Shaping an antibody against an SMI1/KNR4 family protein

Our target is an SMI1/KNR4 family protein from Bacillales, possibly a single domain of it: MSWSNYERALILLEQNKEECDFVGERSELLIDKAEKELGIKFSKMYRHFLNSFGAGNFGSQEIYGVLQDDFENSSVPDAIWYTLTERKETGLPDKFLII

We start from this antibody Fv, its heavy and light chains each numbered sequentially: VH: EVQLVESGGGLVQPGGSLRLSCAASGFTLSESSMNWVRQAPGKGLEWVGEIFTFEFEDTTHYAESVKGRFTISRDDSKNSLYLQMNSLKTEDTAVYYCAREFGGDDLLDDLLGNSPPWGQGTTVTVSS VL: DIVMTQTPLSLSVTPGQPASISCKSSQSVIFLGILTVLNWVLQKPGQSPQRLIYEGTNRFSGVPDRFSGSGSGTDFTLKISRVEAEDVGVYYCMQDFDDYTFGQGTKLEIK

Predicted starting complex, target first:
Amino acid sequence: MSWSNYERALILLEQNKEECDFVGERSELLIDKAEKELGIKFSKMYRHFLNSFGAGNFGSQEIYGVLQDDFENSSVPDAIWYTLTERKETGLPDKFLII
Amino acid sequence: EVQLVESGGGLVQPGGSLRLSCAASGFTLSESSMNWVRQAPGKGLEWVGEIFTFEFEDTTHYAESVKGRFTISRDDSKNSLYLQMNSLKTEDTAVYYCAREFGGDDLLDDLLGNSPPWGQGTTVTVSS
Amino acid sequence: DIVMTQTPLSLSVTPGQPASISCKSSQSVIFLGILTVLNWVLQKPGQSPQRLIYEGTNRFSGVPDRFSGSGSGTDFTLKISRVEAEDVGVYYCMQDFDDYTFGQGTKLEIK
Repeated sequence: MSWSNYERALILLEQNKEECDFVGERSELLIDKAEKELGIKFSKMYRHFLNSFGAGNFGSQEIYGVLQDDFENSSVPDAIWYTLTERKETGLPDKFLII
Repeated sequence: EVQLVESGGGLVQPGGSLRLSCAASGFTLSESSMNWVRQAPGKGLEWVGEIFTFEFEDTTHYAESVKGRFTISRDDSKNSLYLQMNSLKTEDTAVYYCAREFGGDDLLDDLLGNSPPWGQGTTVTVSS
Repeated sequence: DIVMTQTPLSLSVTPGQPASISCKSSQSVIFLGILTVLNWVLQKPGQSPQRLIYEGTNRFSGVPDRFSGSGSGTDFTLKISRVEAEDVGVYYCMQDFDDYTFGQGTKLEIK
């Protein structure tokens, strides 16, 4: 995924913001905690998304991110909660992140 | 006029090294993600790698077939992109193109007539 | 890597007749539910590749309106409503969702 495509997507989201329902900005501290919880390093683009939007929906499309720091008691579309749940229930290898 | 010109191709033995150049004019190369794409004789197009804008510290990504052997870099003072190819194999024989990525700024540049086609390519032959 | 599969790999078309090329991706190429990162590229004989379609459906400047792209998610189609002699070449779909990958190419020839 290129940064130009990410920027194009951000422009389209802004033009259609009435269809957007995002939780909003996540702190760098929270994002670091999410990385540590999963043992996974996030891409710069995914960190930018988490920092700016958190998680949420565009129309019916769920976009998984970080909701809160209580990852075990979170829900859709929390990527940390979902990834941890899949590790437990399906044996998803620790290197994968579901978003 | 927006233009990309590849150079530096040639004949090299297996295990050798070669450095390709891509000179850009009509746009600031560091403000776009840039790609190398190759085409072996009689074959289709294959992506080689990309370099992001300077705002992302020139982060690079590579196809598995070249990872660890090829390095993409940029010289902003010359508005030029480079592909350093090491440990060359016969399967690296191809015409190499540099290409500007599609997307936000690229779309605007296309509407203004500034988006380049791909360059004419430079040929690398890896043979004993 | 996302695998791009084109069908057919070769087409022979009478001038003035339509042509249709299919491209299927191994996973969705719709980023954030809004941006289709699917492109079509033409390489005419002896030439460098040239851009035709971006974001699945949009023509680049100078591309004739007889070219149209359509599709969703994983299934994409390039159509030429009336093939002309200058349309001869190899057509590639490509995705930019997760690194670039190209389809195998579809060679279009005139009968």

The structures and binding effects here are all computed, and it would take experiments to confirm them.

Let's begin with heavy F102G and light V37M. Heavy F102 has no lasting contact with the target, while light V37 rests against target M1 and N5. Against the parent, our best design so far, the pair is predicted to bind more weakly. It has no reliably modelled position on the target, so we can't trace the loss to either change. We keep the starting sequence.

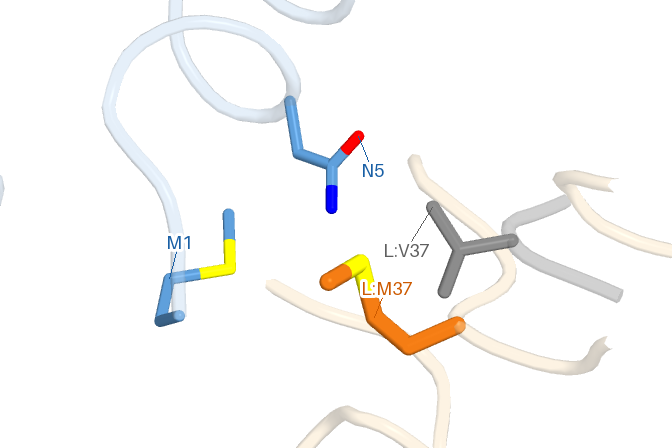
Light V37M beside target M1 and N5, with the old side chain gray, the new one orange and the target's residues blue. Here and below, any dashes link polar atoms that lie close in one sampled model; the discussion ignores those that don't recur across predictions.

Next, heavy F52S puts a small, polar serine in place of a ring that lies against target M45. The prediction flags a possible affinity loss. Where the serine would sit is uncertain, but removing the ring plausibly takes away useful nonpolar surface. The phenylalanine stays.

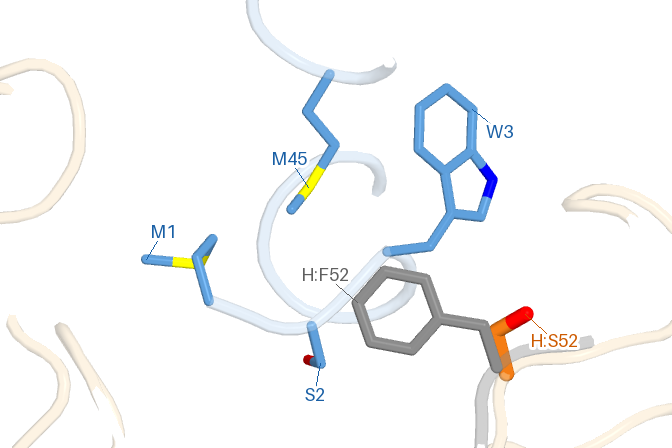
Heavy F52S, laid onto the parent's pose, near target M1, S2, W3 and M45.

Now take light I34Y with light E55Y. The isoleucine nestles among target A9, L12, L13 and F58, and the glutamate forms a salt bridge with target R8. As far as predicted binding goes, the pair is detrimental. No dependable pose emerges. One tyrosine may crowd the hydrophobic patch, and the other gives up a favorable charge; either could account for the loss.

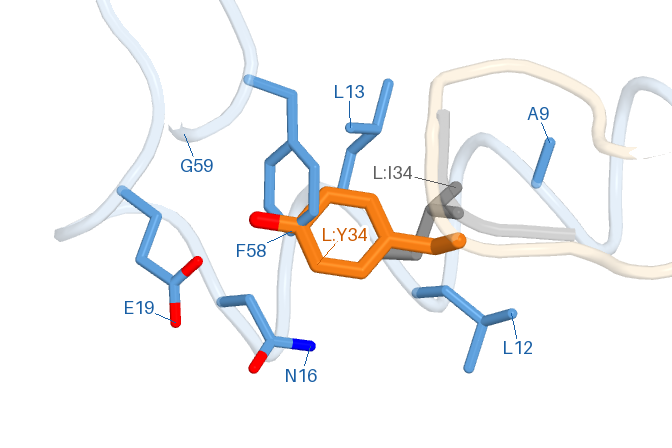
Light I34Y, laid onto the parent's pose, among target residues including A9, L12, L13 and F58.

The next design combines heavy S33D and heavy F102Y. The serine only grazes target S2 and W3, and the phenylalanine has no regular partner. Predicted binding is roughly preserved. The aspartate settles against target S2 and the tyrosine brushes target S4, but heavy E101 stops packing against S2. That looks like an even trade, and the parent stands.

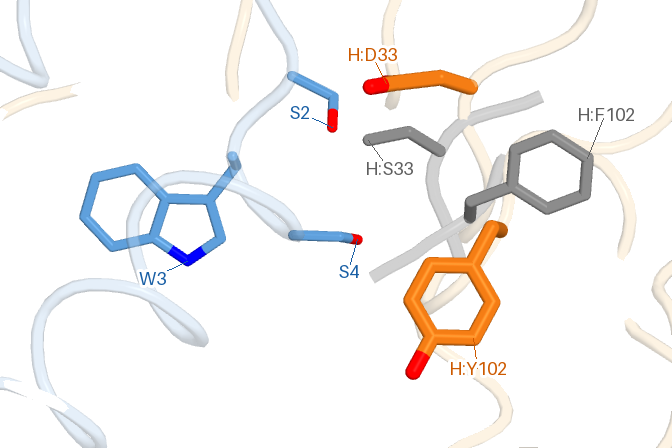
Heavy S33D and F102Y with target S2, W3 and S4.

Light V37L adds a single carbon to the side chain that meets target M1 and N5. Compared with the parent, it is predicted to bind more strongly. Leucine touches the same residues, while heavy F52 loses its packing with target M45, and heavy E101 with target S2. The contacts alone don't explain the gain, though leucine may fill the space more snugly. This design becomes the parent.

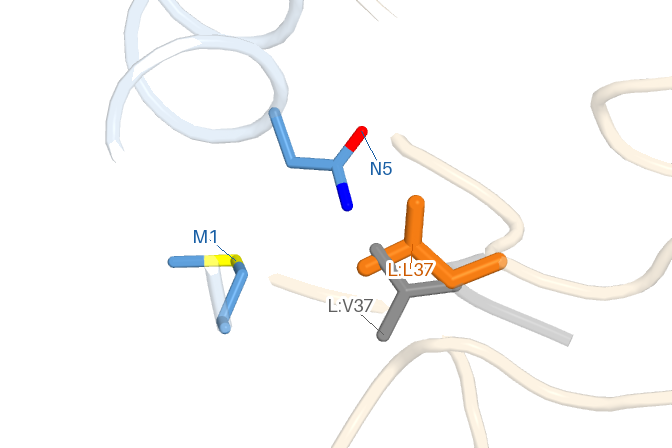
Light V37L next to target M1 and N5.

From there we try heavy E101L and light L32T. In this parent the glutamate hydrogen-bonds to target S2 and S4, and the leucine leans on target I63. Here the prediction flags a possible large loss of affinity. The antibody can't be placed with confidence. Chemistry suggests two costs: leucine's side chain can't make those hydrogen bonds, and threonine offers target I63 less hydrophobic surface.

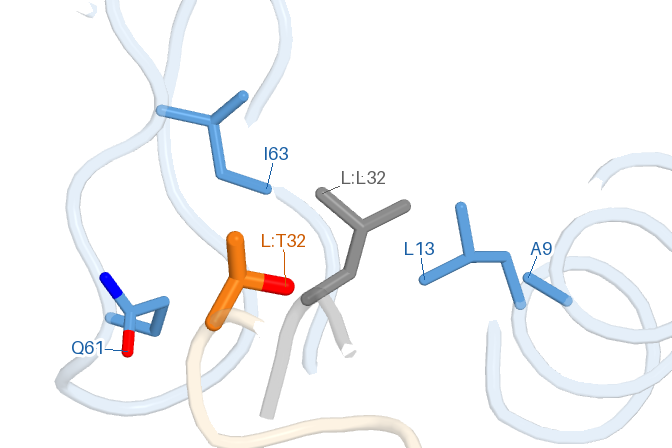
Light L32T, superimposed on the parent's pose, with target A9, L13, Q61 and I63.

What about light F31T with light L37M? The phenylalanine lies across target M1, Y6 and A9, and the leucine sits against target M1 and N5. In terms of modelled binding, the pair is strongly detrimental, and it yields no trustworthy pose. Losing the broad ring is a likely cost, but methionine at light 37 has now appeared in two losing designs and may share the blame.

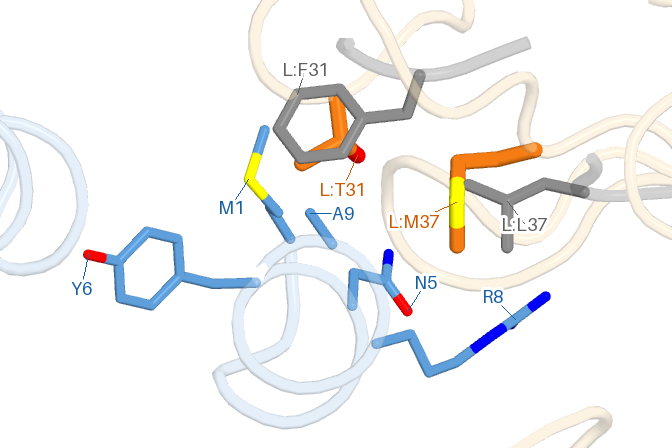
Light F31T and L37M with target M1, N5, Y6, R8 and A9.

Heavy E101H, on its own, replaces the glutamate that hydrogen-bonds to target S2 and S4. Binding is expected to be more or less preserved. Histidine hydrogen-bonds to target S2 and N5 and rests against S4. Elsewhere, heavy F52 regains target M45 and light Y100 meets target M1. So hydrogen bonding may matter more here than negative charge. With no clear gain, we keep the glutamate.

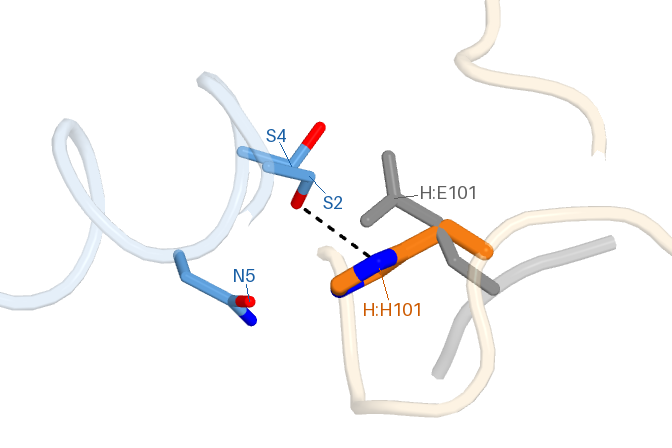
Heavy E101H beside target S2, S4 and N5.

Now we pair heavy E101N with light D96Y. The glutamate has its bonds to target S2 and S4, and the aspartate, in this parent, just skims target M1 and N5. Relative to the parent, predicted binding is far weaker. We have no firm pose to inspect. Asparagine may be too short to keep the bonds, or tyrosine too bulky for the space beside target M1.

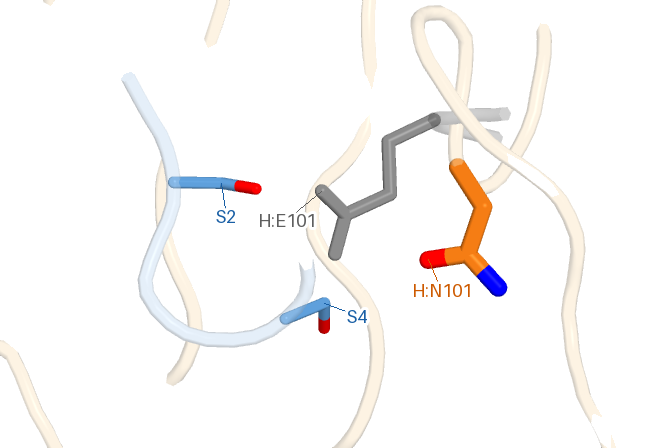
Heavy E101N, laid onto the parent's pose, with target S2 and S4.

Next come heavy F56Y and light L37N. The phenylalanine contacts target W3, K44 and M45, while the leucine covers target M1 and N5. The computed result points to a possible drop in affinity. The new contacts are uncertain. A polar amide may be a poor substitute for leucine, but we can't separate that from the tyrosine's added hydroxyl.

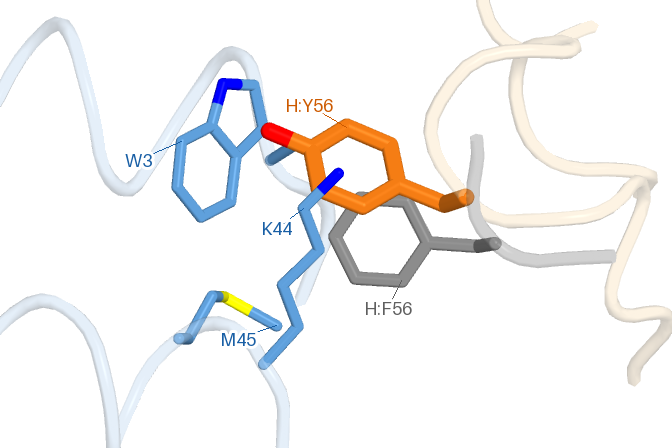
Heavy F56Y, superimposed on the parent's pose, near target W3, K44 and M45.

This design introduces two valines, heavy G104V and light I34V. The glycine lightly touches target S4, and the isoleucine now lies against target L12, L13, N16 and F58. For binding the target, the pair is predicted to be beneficial. Light V34 keeps target L12, L13 and F58 and exchanges N16 for A9, while heavy V104 finds no consistent partner. A neater fit to the nonpolar patch may be the reason, though neither change is tested alone. Both carry forward.

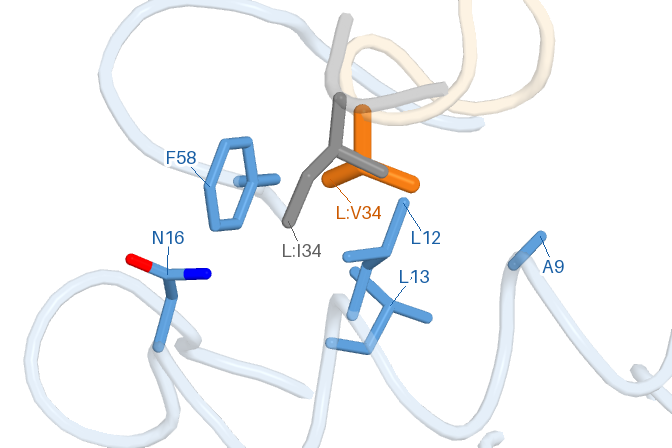
Light I34V among target A9, L12, L13, N16 and F58.

On that new parent we make heavy E101L and light L37S, replacing the glutamate bonded to target S2 and S4 and the leucine against target M1 and N5. Modelled binding is severely impaired. The serine hydrogen-bonds to target N5, but heavy L101 scarcely reaches target S4, and the antibody shifts. Heavy S33, E50 and F52 pick up target W3, while light F31 loses target Y6 and light V34 loses target A9 and L13. Apparently the new contacts can't repay what is given up.

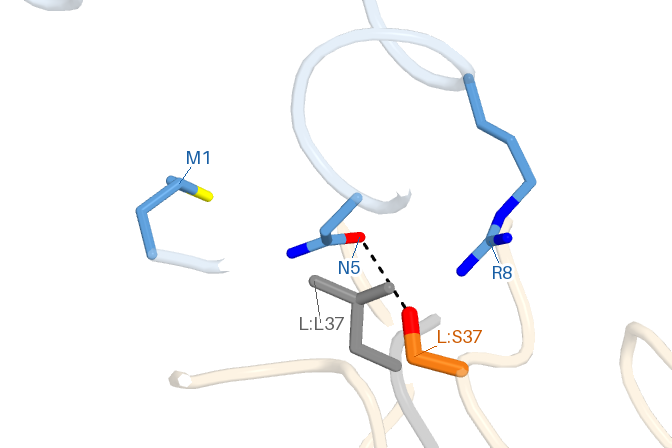
Light L37S with target M1, N5 and R8.

Consider two neighbors, light V34W and light L35I. The valine sits among target A9, L12, L13 and F58, and the leucine runs along the target's helix at N5, R8, A9 and L12. Set against the parent, the design is predicted to bind far more weakly. No convincing pose is found. Tryptophan is probably too large, and isoleucine, which branches nearer the backbone, may also fit the helix less well.

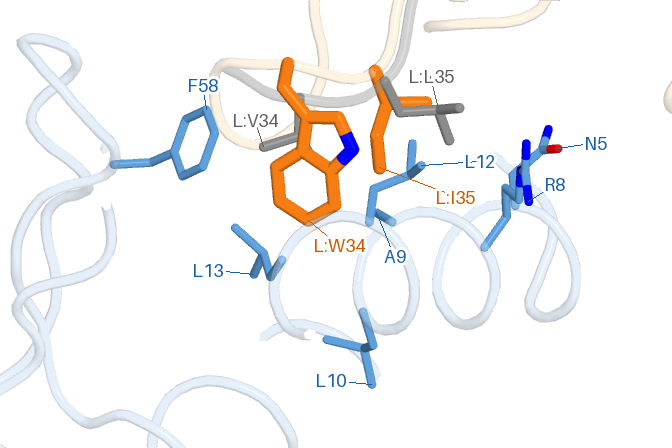
Light V34W and L35I, laid onto the parent's pose, with target residues including N5, R8, A9, L12, L13 and F58.

We turn to heavy F54E with light L32F. Heavy F54 makes no persistent contact, and light L32 touches target I63. The prediction signals a possible loss of affinity. The glutamate finds no steady partner either, while the new ring reaches target Y6, L13 and F49 as well as I63. These contacts don't explain the result, and they remind us that touching more of the target need not help.

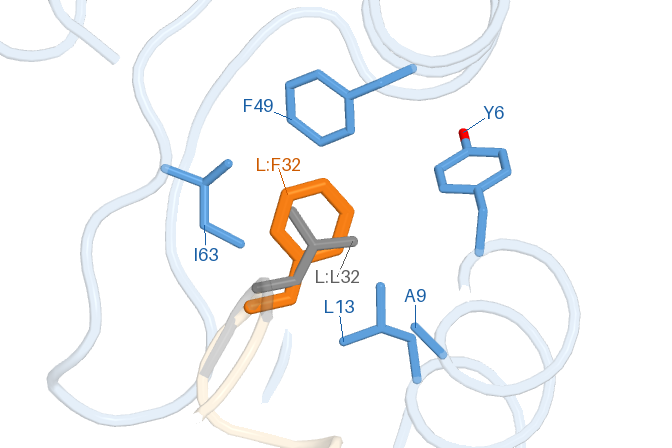
Light L32F among target Y6, A9, L13, F49 and I63.

Heavy F54L and light V34M change that same unengaged phenylalanine, along with the valine facing target A9, L12, L13 and F58. As far as computed binding goes, the pair is highly detrimental, and its placement is unresolved. Methionine may be too long for the patch, as the tyrosine and tryptophan designs would suggest. But both designs that alter heavy F54 also lose, so that ring might support its own loop.

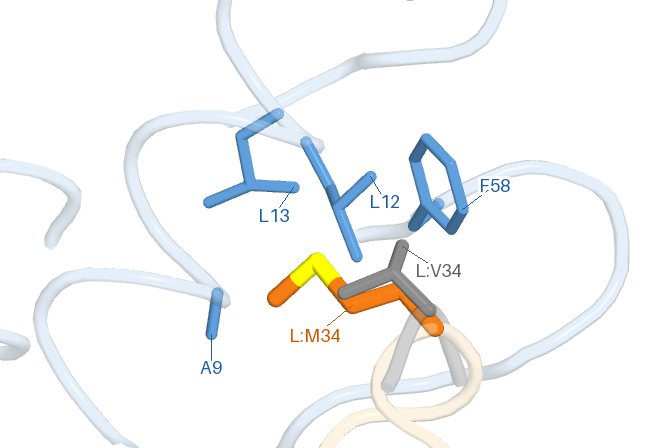
Light V34M facing target A9, L12, L13 and F58.

Now take heavy F56H and heavy E57D. The phenylalanine lies against target W3 and K44. The glutamate, which paired with target K44 at the start, has no stable contact in this parent. Predicted binding is greatly improved. Histidine stays against target W3, and aspartate forms a salt bridge with target K44. Heavy F52 also gains target M1 and W3, and light L32 gains target F49. The smaller side chains may let the loop seat more closely, though we can't divide the credit. We keep both.

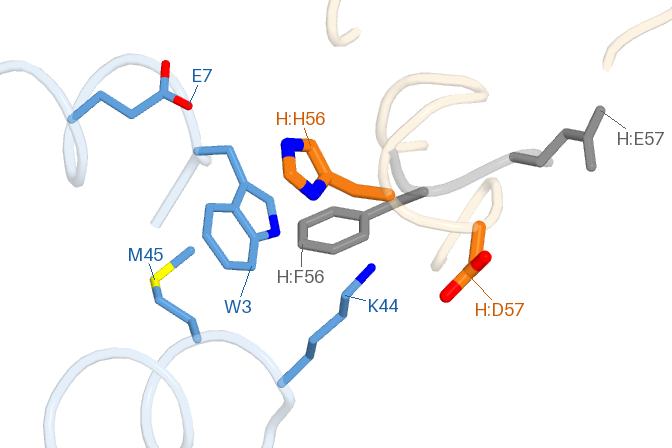
Heavy F56H and E57D with target W3, E7, K44 and M45.

That is our best design overall, predicted to bind far better than the start. It carries heavy F56H, E57D and G104V, and light I34V and V37L: VH: EVQLVESGGGLVQPGGSLRLSCAASGFTLSESSMNWVRQAPGKGLEWVGEIFTFEHDDTTHYAESVKGRFTISRDDSKNSLYLQMNSLKTEDTAVYYCAREFGVDDLLDDLLGNSPPWGQGTTVTVSS VL: DIVMTQTPLSLSVTPGQPASISCKSSQSVIFLGVLTLLNWVLQKPGQSPQRLIYEGTNRFSGVPDRFSGSGSGTDFTLKISRVEAEDVGVYYCMQDFDDYTFGQGTKLEIK

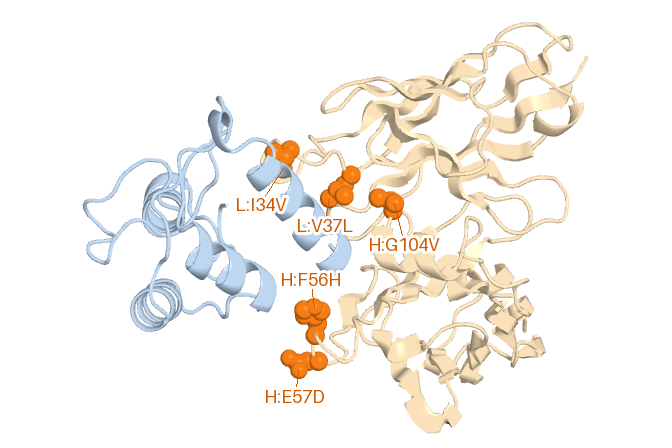
The whole final complex, with the target pale blue, the antibody pale orange and the side chains that differ from the start as orange spheres.

So what does this target want? The predictions favor a hydrophobic face on the first light-chain binding loop. Light F31 covers target M1, Y6 and A9, light L32 meets target F49 and I63, and light L35 follows the target's helix from N5 to L12. They favor a compact side chain such as valine at light 34, facing target A9, L12, L13 and F58, and leucine at light 37, against target M1 and N5. That leucine is the only gain shown by a single change.

Around this core, they favor rings against target W3, supplied by heavy F52 and H56, and acids opposite the target's positive charges: heavy D57 for K44, and light E55 and heavy D106 for R8, which heavy V104 also touches in the final model. Hydrogen bonds hold the beginning of the target chain, with light D96 at its N5, light Y100 at the backbone of its M1 and S2, and heavy 101 at its S2, where glutamate and histidine do about equally well.

The cautions are less certain, because most come from paired changes. The predictions lean against long or bulky residues at light 34, methionine or polar residues at light 37, leucine or asparagine at heavy 101, and removing the rings at heavy 52 or light 31. What they favor is a modest adjustment of size that keeps each position's chemistry matched to its partner.